# Designing a minibinder for shikimate kinase

The target is shikimate kinase from Propionibacteriales.

Target sequence: MGLVYLTGSSGVGKTTVGGELRRRGYLVYDVDGLARWFHNVSGVEVSMPAERDDAWFADYTYRLPVETVRRIAQEVGDGVGFVCGTVGNDGEIWELFDAVVSLSVDAGTLRRRLVGRAGAFGSSGDELERVLAWHARVDVDNAGYGAVLVDATGPVAEVADAVERIAVSC

Starting binder: SEERAERLFFRLMELFEEHREAIRPVRGFPSAFLDLYFRVMSGDELPDSAVSILRRGISRLDPETAQEARELLRGILEAAR

Predicted starting complex, target first:
Amino acid sequence: MGLVYLTGSSGVGKTTVGGELRRRGYLVYDVDGLARWFHNVSGVEVSMPAERDDAWFADYTYRLPVETVRRIAQEVGDGVGFVCGTVGNDGEIWELFDAVVSLSVDAGTLRRRLVGRAGAFGSSGDELERVLAWHARVDVDNAGYGAVLVDATGPVAEVADAVERIAVSC
Amino acid sequence: SEERAERLFFRLMELFEEHREAIRPVRGFPSAFLDLYFRVMSGDELPDSAVSILRRGISRLDPETAQEARELLRGILEAAR
Repeated sequence: MGLVYLTGSSGVGKTTVGGELRRRGYLVYDVDGLARWFHNVSGVEVSMPAERDDAWFADYTYRLPVETVRRIAQEVGDGVGFVCGTVGNDGEIWELFDAVVSLSVDAGTLRRRLVGRAGAFGSSGDELERVLAWHARVDVDNAGYGAVLVDATGPVAEVADAVERIAVSC
Repeated sequence: SEERAERLFFRLMELFEEHREAIRPVRGFPSAFLDLYFRVMSGDELPDSAVSILRRGISRLDPETAQEARELLRGILEAAR
């Protein structure tokens, strides 16, 4: 039984899979309801201003506080829970979870989505291949950091089954 | 314009590929950059967390390269509005 961090790029279905896990009765926490902005040097928490420029983003980071992860672990207790999203301090928090799951979409499905969205106009085949190579590196890097890759291509219930199996085996 | 955002995106990609080792410790950077691509090509929302992650990766570059990366990123975001 464990606390799992469910992450991946924004288009891979984290919210949808998280919703299915919540419907199954698990505690599921969205980082966007919990993460806050902090000054990189002083550590002072701030509210995000209505207008933000490059200088602001250079000084402030979107972080999930370590104490928040520990509080969630206490709320989950012996059970199974999920924290879903991405934050600027991922390297600080991944080790606090019993498992990290990275949702991945296979290259063929991504290619079809990119061709359909772009209308097949204006994009060179070389540029598309560069994006696909970049996507493949995402999966390699996350696995190298210790994440378990889960294929997010199929129906949401099957993806949630795979994530659930990982979580209950912790 | 969309054409300008796209051109700048691939220039930024080349810069990040050349400096991959410096950026590697920032987990989530490759995913955040893919999110930027979807913003450029499809008008998808770019989460503020992705911008934060990109900035952290850029901050690991030497000052001259970091400035170039910041200018490219700014240009992409302006052109993709």

All structures and effects described here are computed, not measured, with each predicted complex judged at its binding interface.

## Contacts along helices 1, 2 and 3

The first variant, p.Met13Phe, is expected to be a weaker binder than the starting design. In binder helix 1, Met13 lies against the target's Arg130, Val131 and Trp134. Phenylalanine keeps Arg130 and Trp134 but loses Val131, which suggests that a rigid ring fits this surface less well than a flexible chain. The starting design remains the incumbent, the best so far and the base for the next variant.

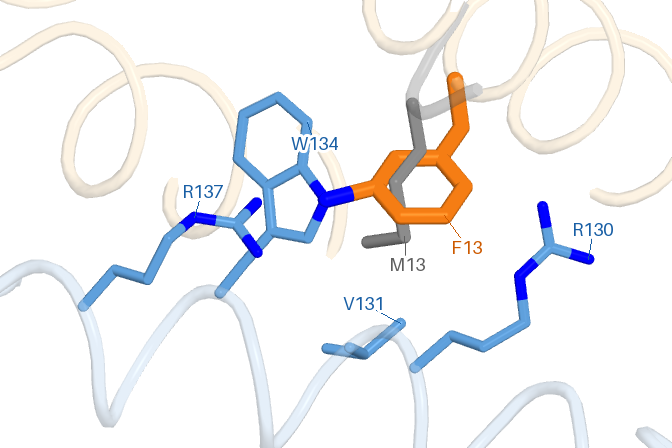
The p.Met13Phe site beside target Arg130, Val131, Trp134 and Arg137, with the old side chain gray, the new one orange and the target's residues blue. In every panel, a dashed line is a polar contact in that particular model; only those that persist from model to model count as bonds in the text.

With p.Glu6Gln, predicted affinity is essentially unchanged. Binder Glu6, in helix 1, sits near the target's Glu127, which is also negative. Glutamine removes that pairing and touches target Phe121, but the repulsion apparently costs little. Glu6 stays.

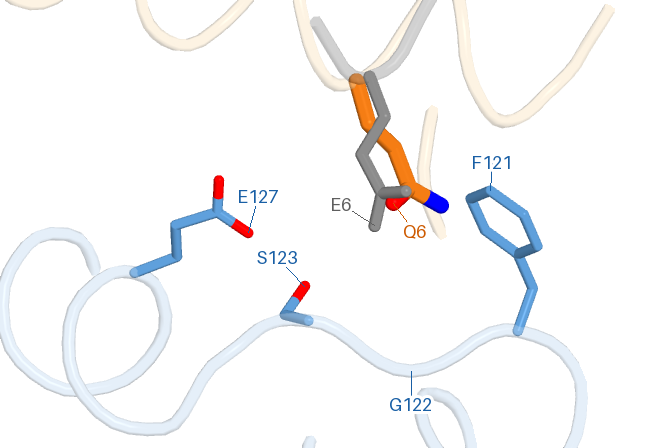
The p.Glu6Gln site with target Phe121, Gly122, Ser123 and Glu127.

The mutation p.Val51Asp, in helix 3, leaves the binder about as likely to bind, by the model. Valine and aspartate both rest against the target's Phe57, and the neighbouring binder Asp48 trades its contact with target Met48 for Trp37 hydrogen bonding and a contact with Tyr62. Position 51 seems to tolerate a charge, but the mutation is not kept.

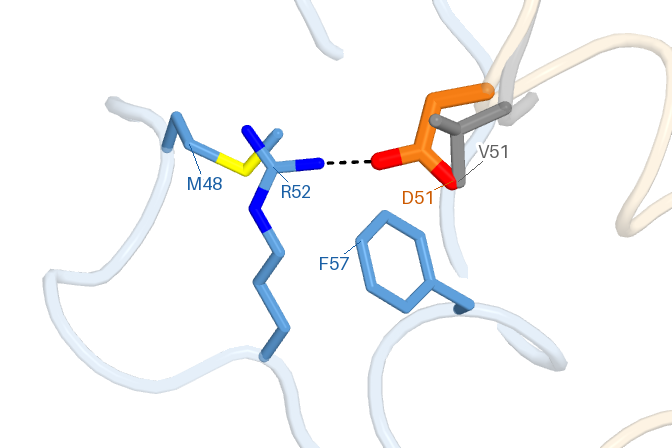
The p.Val51Asp site with target Met48, Arg52 and Phe57.

Predicted affinity falls with p.Phe33Tyr, in helix 2. Either ring lies against the target's Trp134, and the added hydroxyl finds no hydrogen-bond partner on the target. Placing an unpaired polar group in a hydrophobic contact may be the cost, though the contacts alone do not establish this. Phe33 stays.

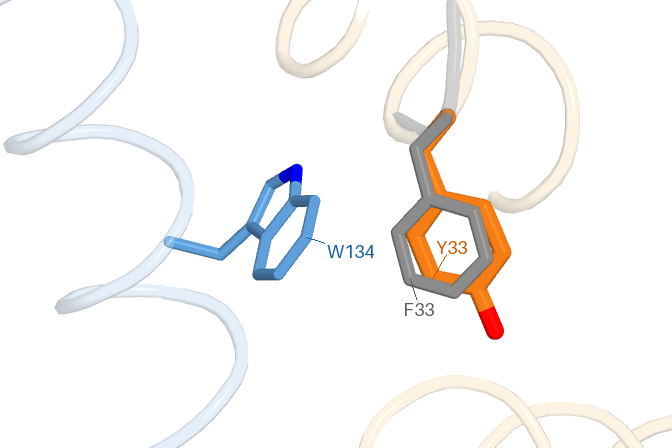
The p.Phe33Tyr site with target Trp134.

## Helix 2 and the loop before it

The variant p.Met41Leu is predicted to bind more tightly and becomes the incumbent. Met41, in binder helix 2, only grazes the target's Ser123, while leucine lightly touches Leu114 and Arg117 instead. A branched, less flexible hydrophobic side chain may settle better beside target Leu114. These faint contacts do not fully explain the gain, especially as binder Arg24 and Arg27 lose their salt bridges to target Asp141 and Glu95.

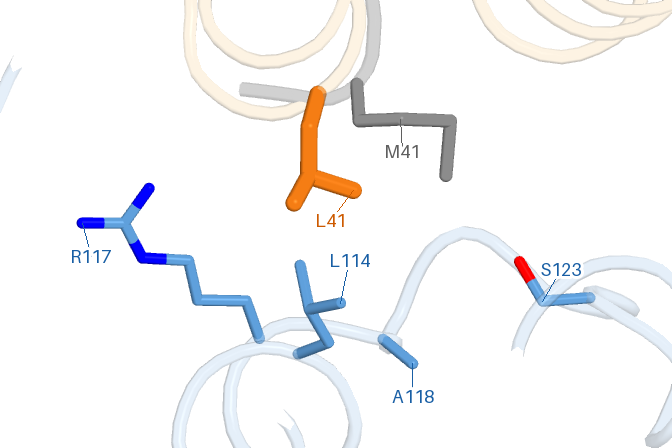
The p.Met41Leu site with target Leu114, Arg117, Ala118 and Ser123.

Next, p.Pro30Gly raises predicted affinity by a large margin and is carried forward alongside Leu41. Near the start of binder helix 2, Pro30 presses against the target's Trp134 and Val138. Glycine gives up those side-chain contacts and makes a backbone hydrogen bond with Trp134, while binder Arg27 regains its salt bridge to target Glu95. Removing the proline ring plausibly lets the backbone sit more comfortably against the tryptophan. Where two chains approach closely, a smaller residue can be the better fit.

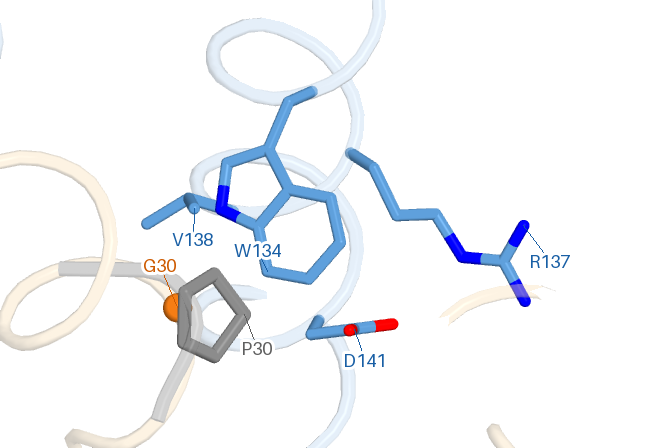
The p.Pro30Gly site with target Trp134, Arg137, Val138 and Asp141.

The double mutation p.Glu21Lys/p.Arg27Glu is expected to give a much weaker binder and is discarded. Position 21, in helix 1, makes no lasting contact with the target as either residue. Arg27, in the following loop, lies along the target's Gly91, Trp94 and Tyr145 and pairs with Glu95. Glutamate keeps only a hydrogen bond to the Gly91 backbone. Arginine offers both a long surface for packing and a charge that complements this acidic patch, so its loss is the likelier cause, although neither mutation is tested alone.

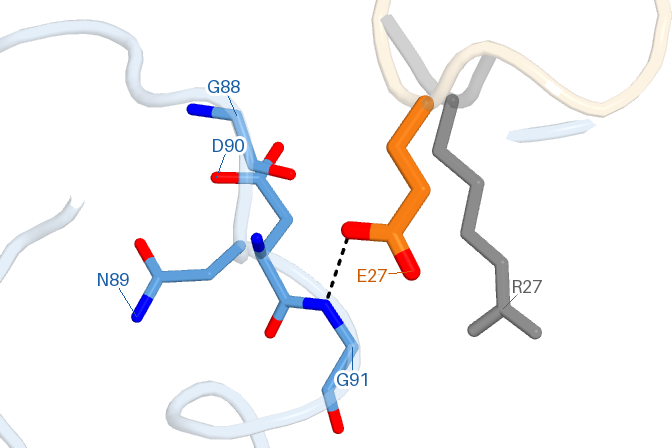
The p.Arg27Glu site with target Gly88, Asn89, Asp90 and Gly91, with the old binder laid onto the new pose.

## The hydrophobic face and its polar surroundings

In helix 3, p.Arg56Gln makes no real difference to predicted affinity. Binder Arg56 contacts the target's Thr61 and Gly88 and hydrogen-bonds to the Gly88 backbone, whereas glutamine merely brushes both residues. Unlike a well-fitted anchor, this arginine appears to contribute little overall despite its contacts. The incumbent is unchanged.

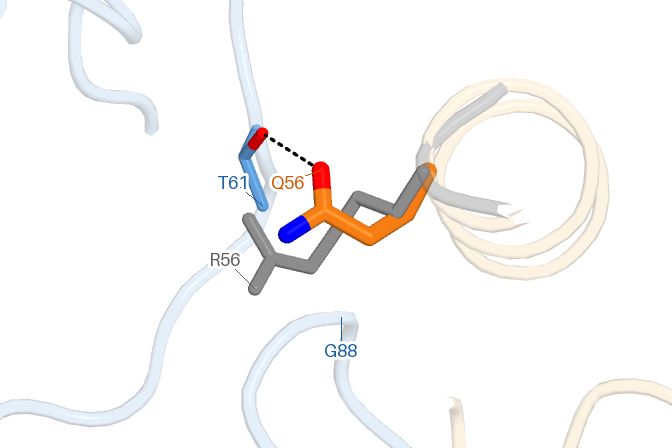
The p.Arg56Gln site with target Thr61 and Gly88.

By the model, p.Glu2Phe/p.Leu34Lys is far less likely to bind, and it is dropped. In binder helix 1, position 2 shifts its contact from the target's Phe121 to Ala120. In helix 2, Leu34 sits against target Trp134 and His135. Lysine leaves Trp134, hydrogen-bonds to His135, touches Val138 and forms a salt bridge with Asp139. The new polar bonds may not repay the lost hydrophobic contact and the cost of taking a charge out of water, but Phe2 could share the blame.

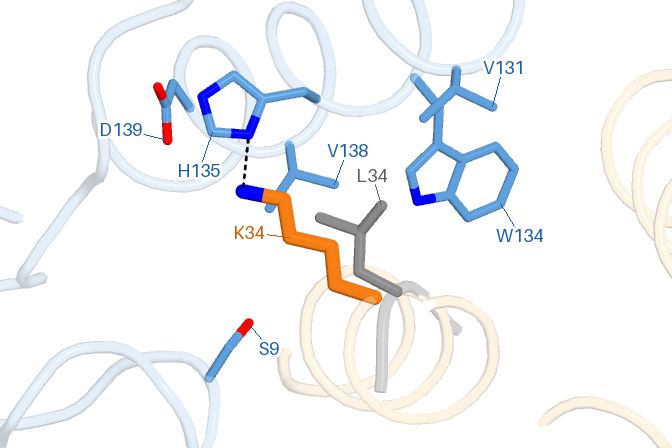
The p.Leu34Lys site with target Ser9, Val131, Trp134, His135, Val138 and Asp139.

Predicted affinity holds steady with p.Arg74Glu, in helix 4. In the incumbent, binder Arg74 is only just in reach of the target's Asp54. Glutamate touches that aspartate and puts two negative charges together, with no evident penalty. Water probably screens the charges at this edge of the interface. Arg74 is retained.

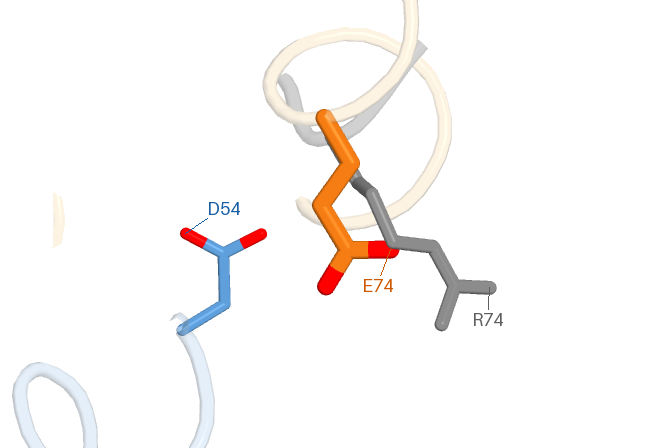
The p.Arg74Glu site with target Asp54.

The variant p.Ser31Ala/p.Tyr37Val, with both mutations in helix 2, is predicted to bind more weakly and is set aside. Alanine preserves the contact that binder Ser31 makes with target Ser9. Binder Tyr37 spans the target's Leu114 and Val131, but the shorter valine reaches only Val131. Binder Phe38 also loses target Leu114, although Leu41 gains it. An underfilled hydrophobic patch is a reasonable explanation, though the two mutations are not separated.

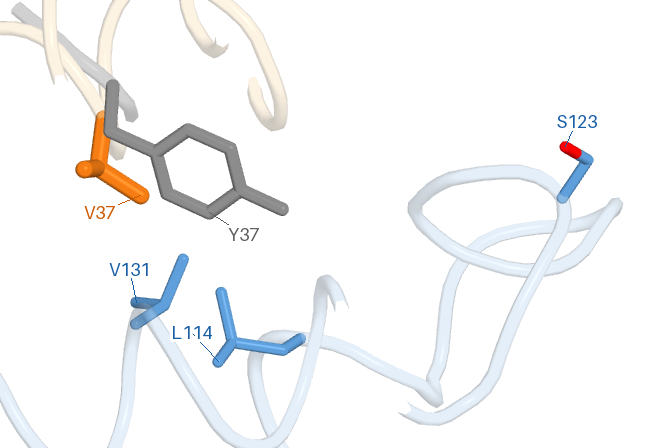
The p.Tyr37Val site with target Leu114, Ser123 and Val131.

Predicted affinity drops sharply with p.Leu34Tyr/p.Asp48Leu, so the incumbent stands. Tyrosine at binder position 34 reaches the target's Leu110 and hydrogen-bonds to His135 but, like lysine, loses Trp134. In helix 3, binder Asp48 touches target Trp37, Met48 and Phe57 and forms a salt bridge with Arg52. Leucine keeps only Trp37 and Met48. Either loss could matter: the leucine against the tryptophan, or the acid that balances the target's arginine.

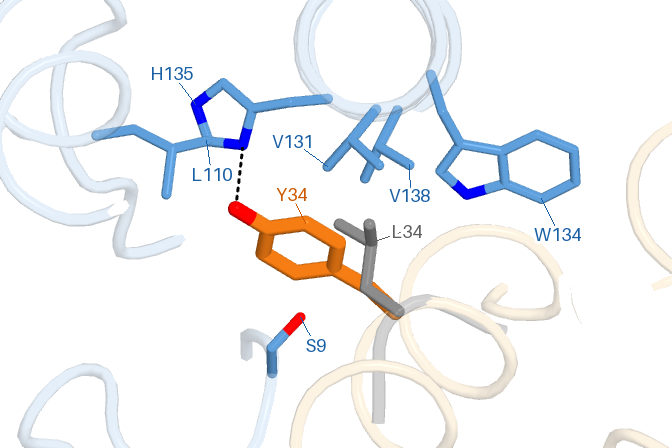
The p.Leu34Tyr site with target Ser9, Leu110, Val131, Trp134, His135 and Val138.

## Helices 1 and 3

The pair p.Met13Leu/p.Arg56His is less likely to bind, by the model, and is not adopted. Leucine at binder position 13 keeps the target's Arg130 and Trp134 but misses Val131, just as phenylalanine does. Histidine at position 56 loses the arginine's hold on target Thr61 and Gly88. Because glutamine is tolerated at 56, suspicion falls mainly on position 13, where methionine's unbranched chain may be what reaches Val131. A cost from histidine cannot be excluded.

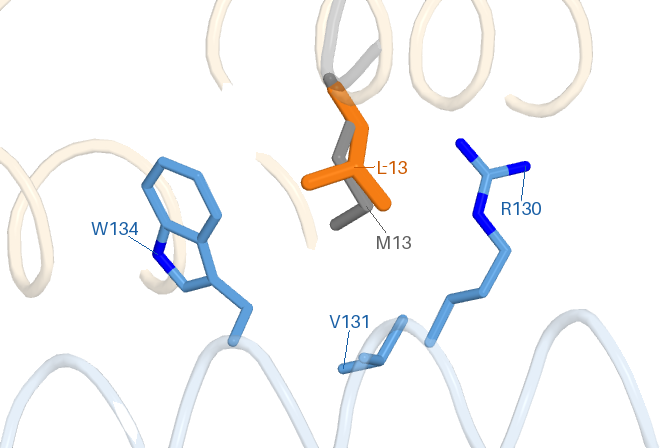
The p.Met13Leu site with target Arg130, Val131 and Trp134.

With p.Glu2Gln/p.Arg55Tyr, predicted affinity rises, and both mutations enter the incumbent. Glutamine at binder position 2 loosens the contact with target Phe121. In helix 3, tyrosine keeps the contacts of Arg55 with the target's Asp54 and Phe57 and extends to Ala58. Nearby, binder Ser49 gains a hydrogen bond to target Thr86, while Arg56 loses its bond to the Gly88 backbone. Broader coverage of this partly hydrophobic target helix could explain the gain, but neither mutation is isolated.

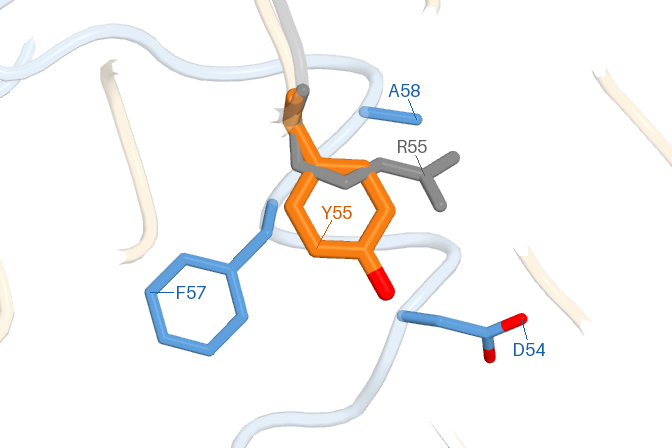
The p.Arg55Tyr site with target Asp54, Phe57 and Ala58.

The variant p.Glu17Asp/p.Tyr55Met is expected to bind about as well as the incumbent and does not replace it. In binder helix 1, Glu17 forms salt bridges with the target's Arg130 and Arg137 and touches Trp134, while the shorter aspartate keeps only Arg137. Methionine at 55 covers target Asp54, Phe57 and Ala58, as tyrosine does, and binder Arg70 picks up a salt bridge to Asp54. Position 55 may therefore need nonpolar bulk more than a ring, although opposing effects could be cancelling.

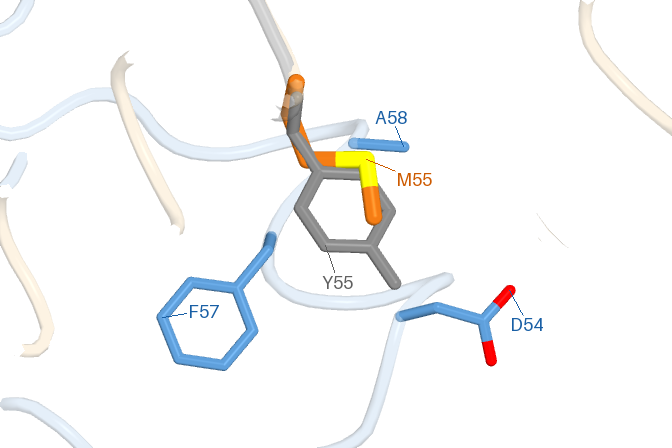
The p.Tyr55Met site with target Asp54, Phe57 and Ala58.

A much weaker binder is expected from p.Phe10Lys, which is rejected. In helix 1, binder Phe10 lies against the target's Glu127 and Val131. Lysine forms a salt bridge with Glu127 but leaves Val131, and the nearby binder Met13 loses target Val131 and Trp134. The ring seems to support a wider hydrophobic cluster, for which a salt bridge is a poor exchange.

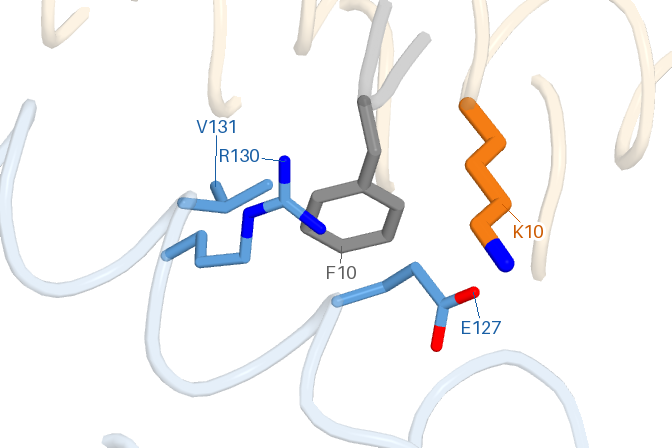
The p.Phe10Lys site with target Glu127, Arg130 and Val131.

Tried again in the current incumbent, p.Arg56Gln leaves predicted affinity about level. Here both arginine and glutamine touch and hydrogen-bond to the target's Thr61. A neutral amide can evidently fill this role, so the positive charge appears dispensable. Arg56 stays.

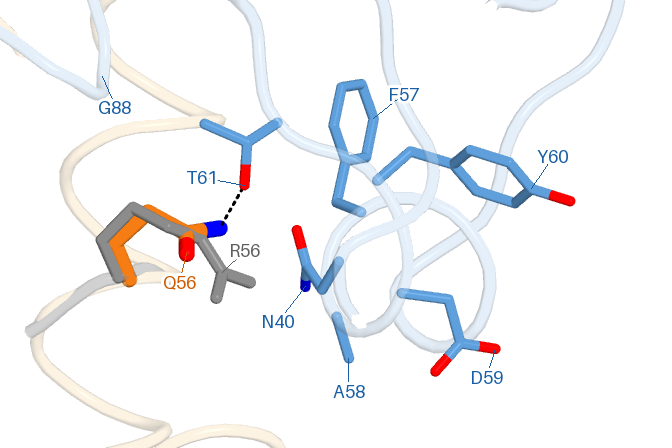
The p.Arg56Gln site with target Asn40, Phe57, Ala58, Asp59, Tyr60, Thr61 and Gly88.

## What this target wants from a binder

The best design overall carries p.Glu2Gln/p.Pro30Gly/p.Met41Leu/p.Arg55Tyr. It is predicted to bind far more tightly than the starting design, and its interface is modelled with confidence.

Final binder: SQERAERLFFRLMELFEEHREAIRPVRGFGSAFLDLYFRVLSGDELPDSAVSILYRGISRLDPETAQEARELLRGILEAAR

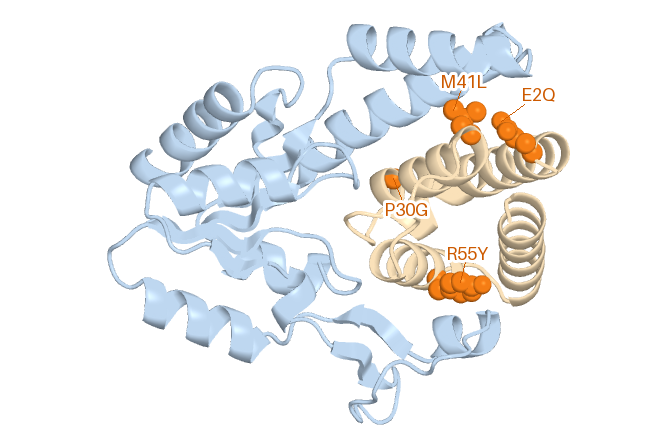
The whole final complex, with the target pale blue, the binder pale orange and the side chains that differ from the start as orange spheres.

The predictions favor a close hydrophobic fit around the target's Val131 and Trp134. On the binder, that means an aromatic ring at position 10, a flexible methionine at 13, phenylalanine without a hydroxyl at 33, and glycine at 30, where the backbone bonds to the tryptophan. Leucine at 41 is favored beside target Leu114. Leu34 and the large ring of Tyr37 also look worth keeping, though that evidence comes from paired mutations.

With the same caution, the predictions favor binder Arg27 against target Trp94 and Glu95, binder Asp48 opposite target Arg52, and a sizeable uncharged residue at binder position 55, over target Phe57 and Ala58. Binder positions 6, 51, 56 and 74 tolerate changes of charge without a clear gain.

What they disfavor is giving up contact with target Val131 or Trp134 in exchange for a new polar bond. Avoid lysine at binder position 10 and proline at 30, and be wary of replacing Leu34, shrinking Tyr37 or removing the charged partners of the target's Glu95 and Arg52.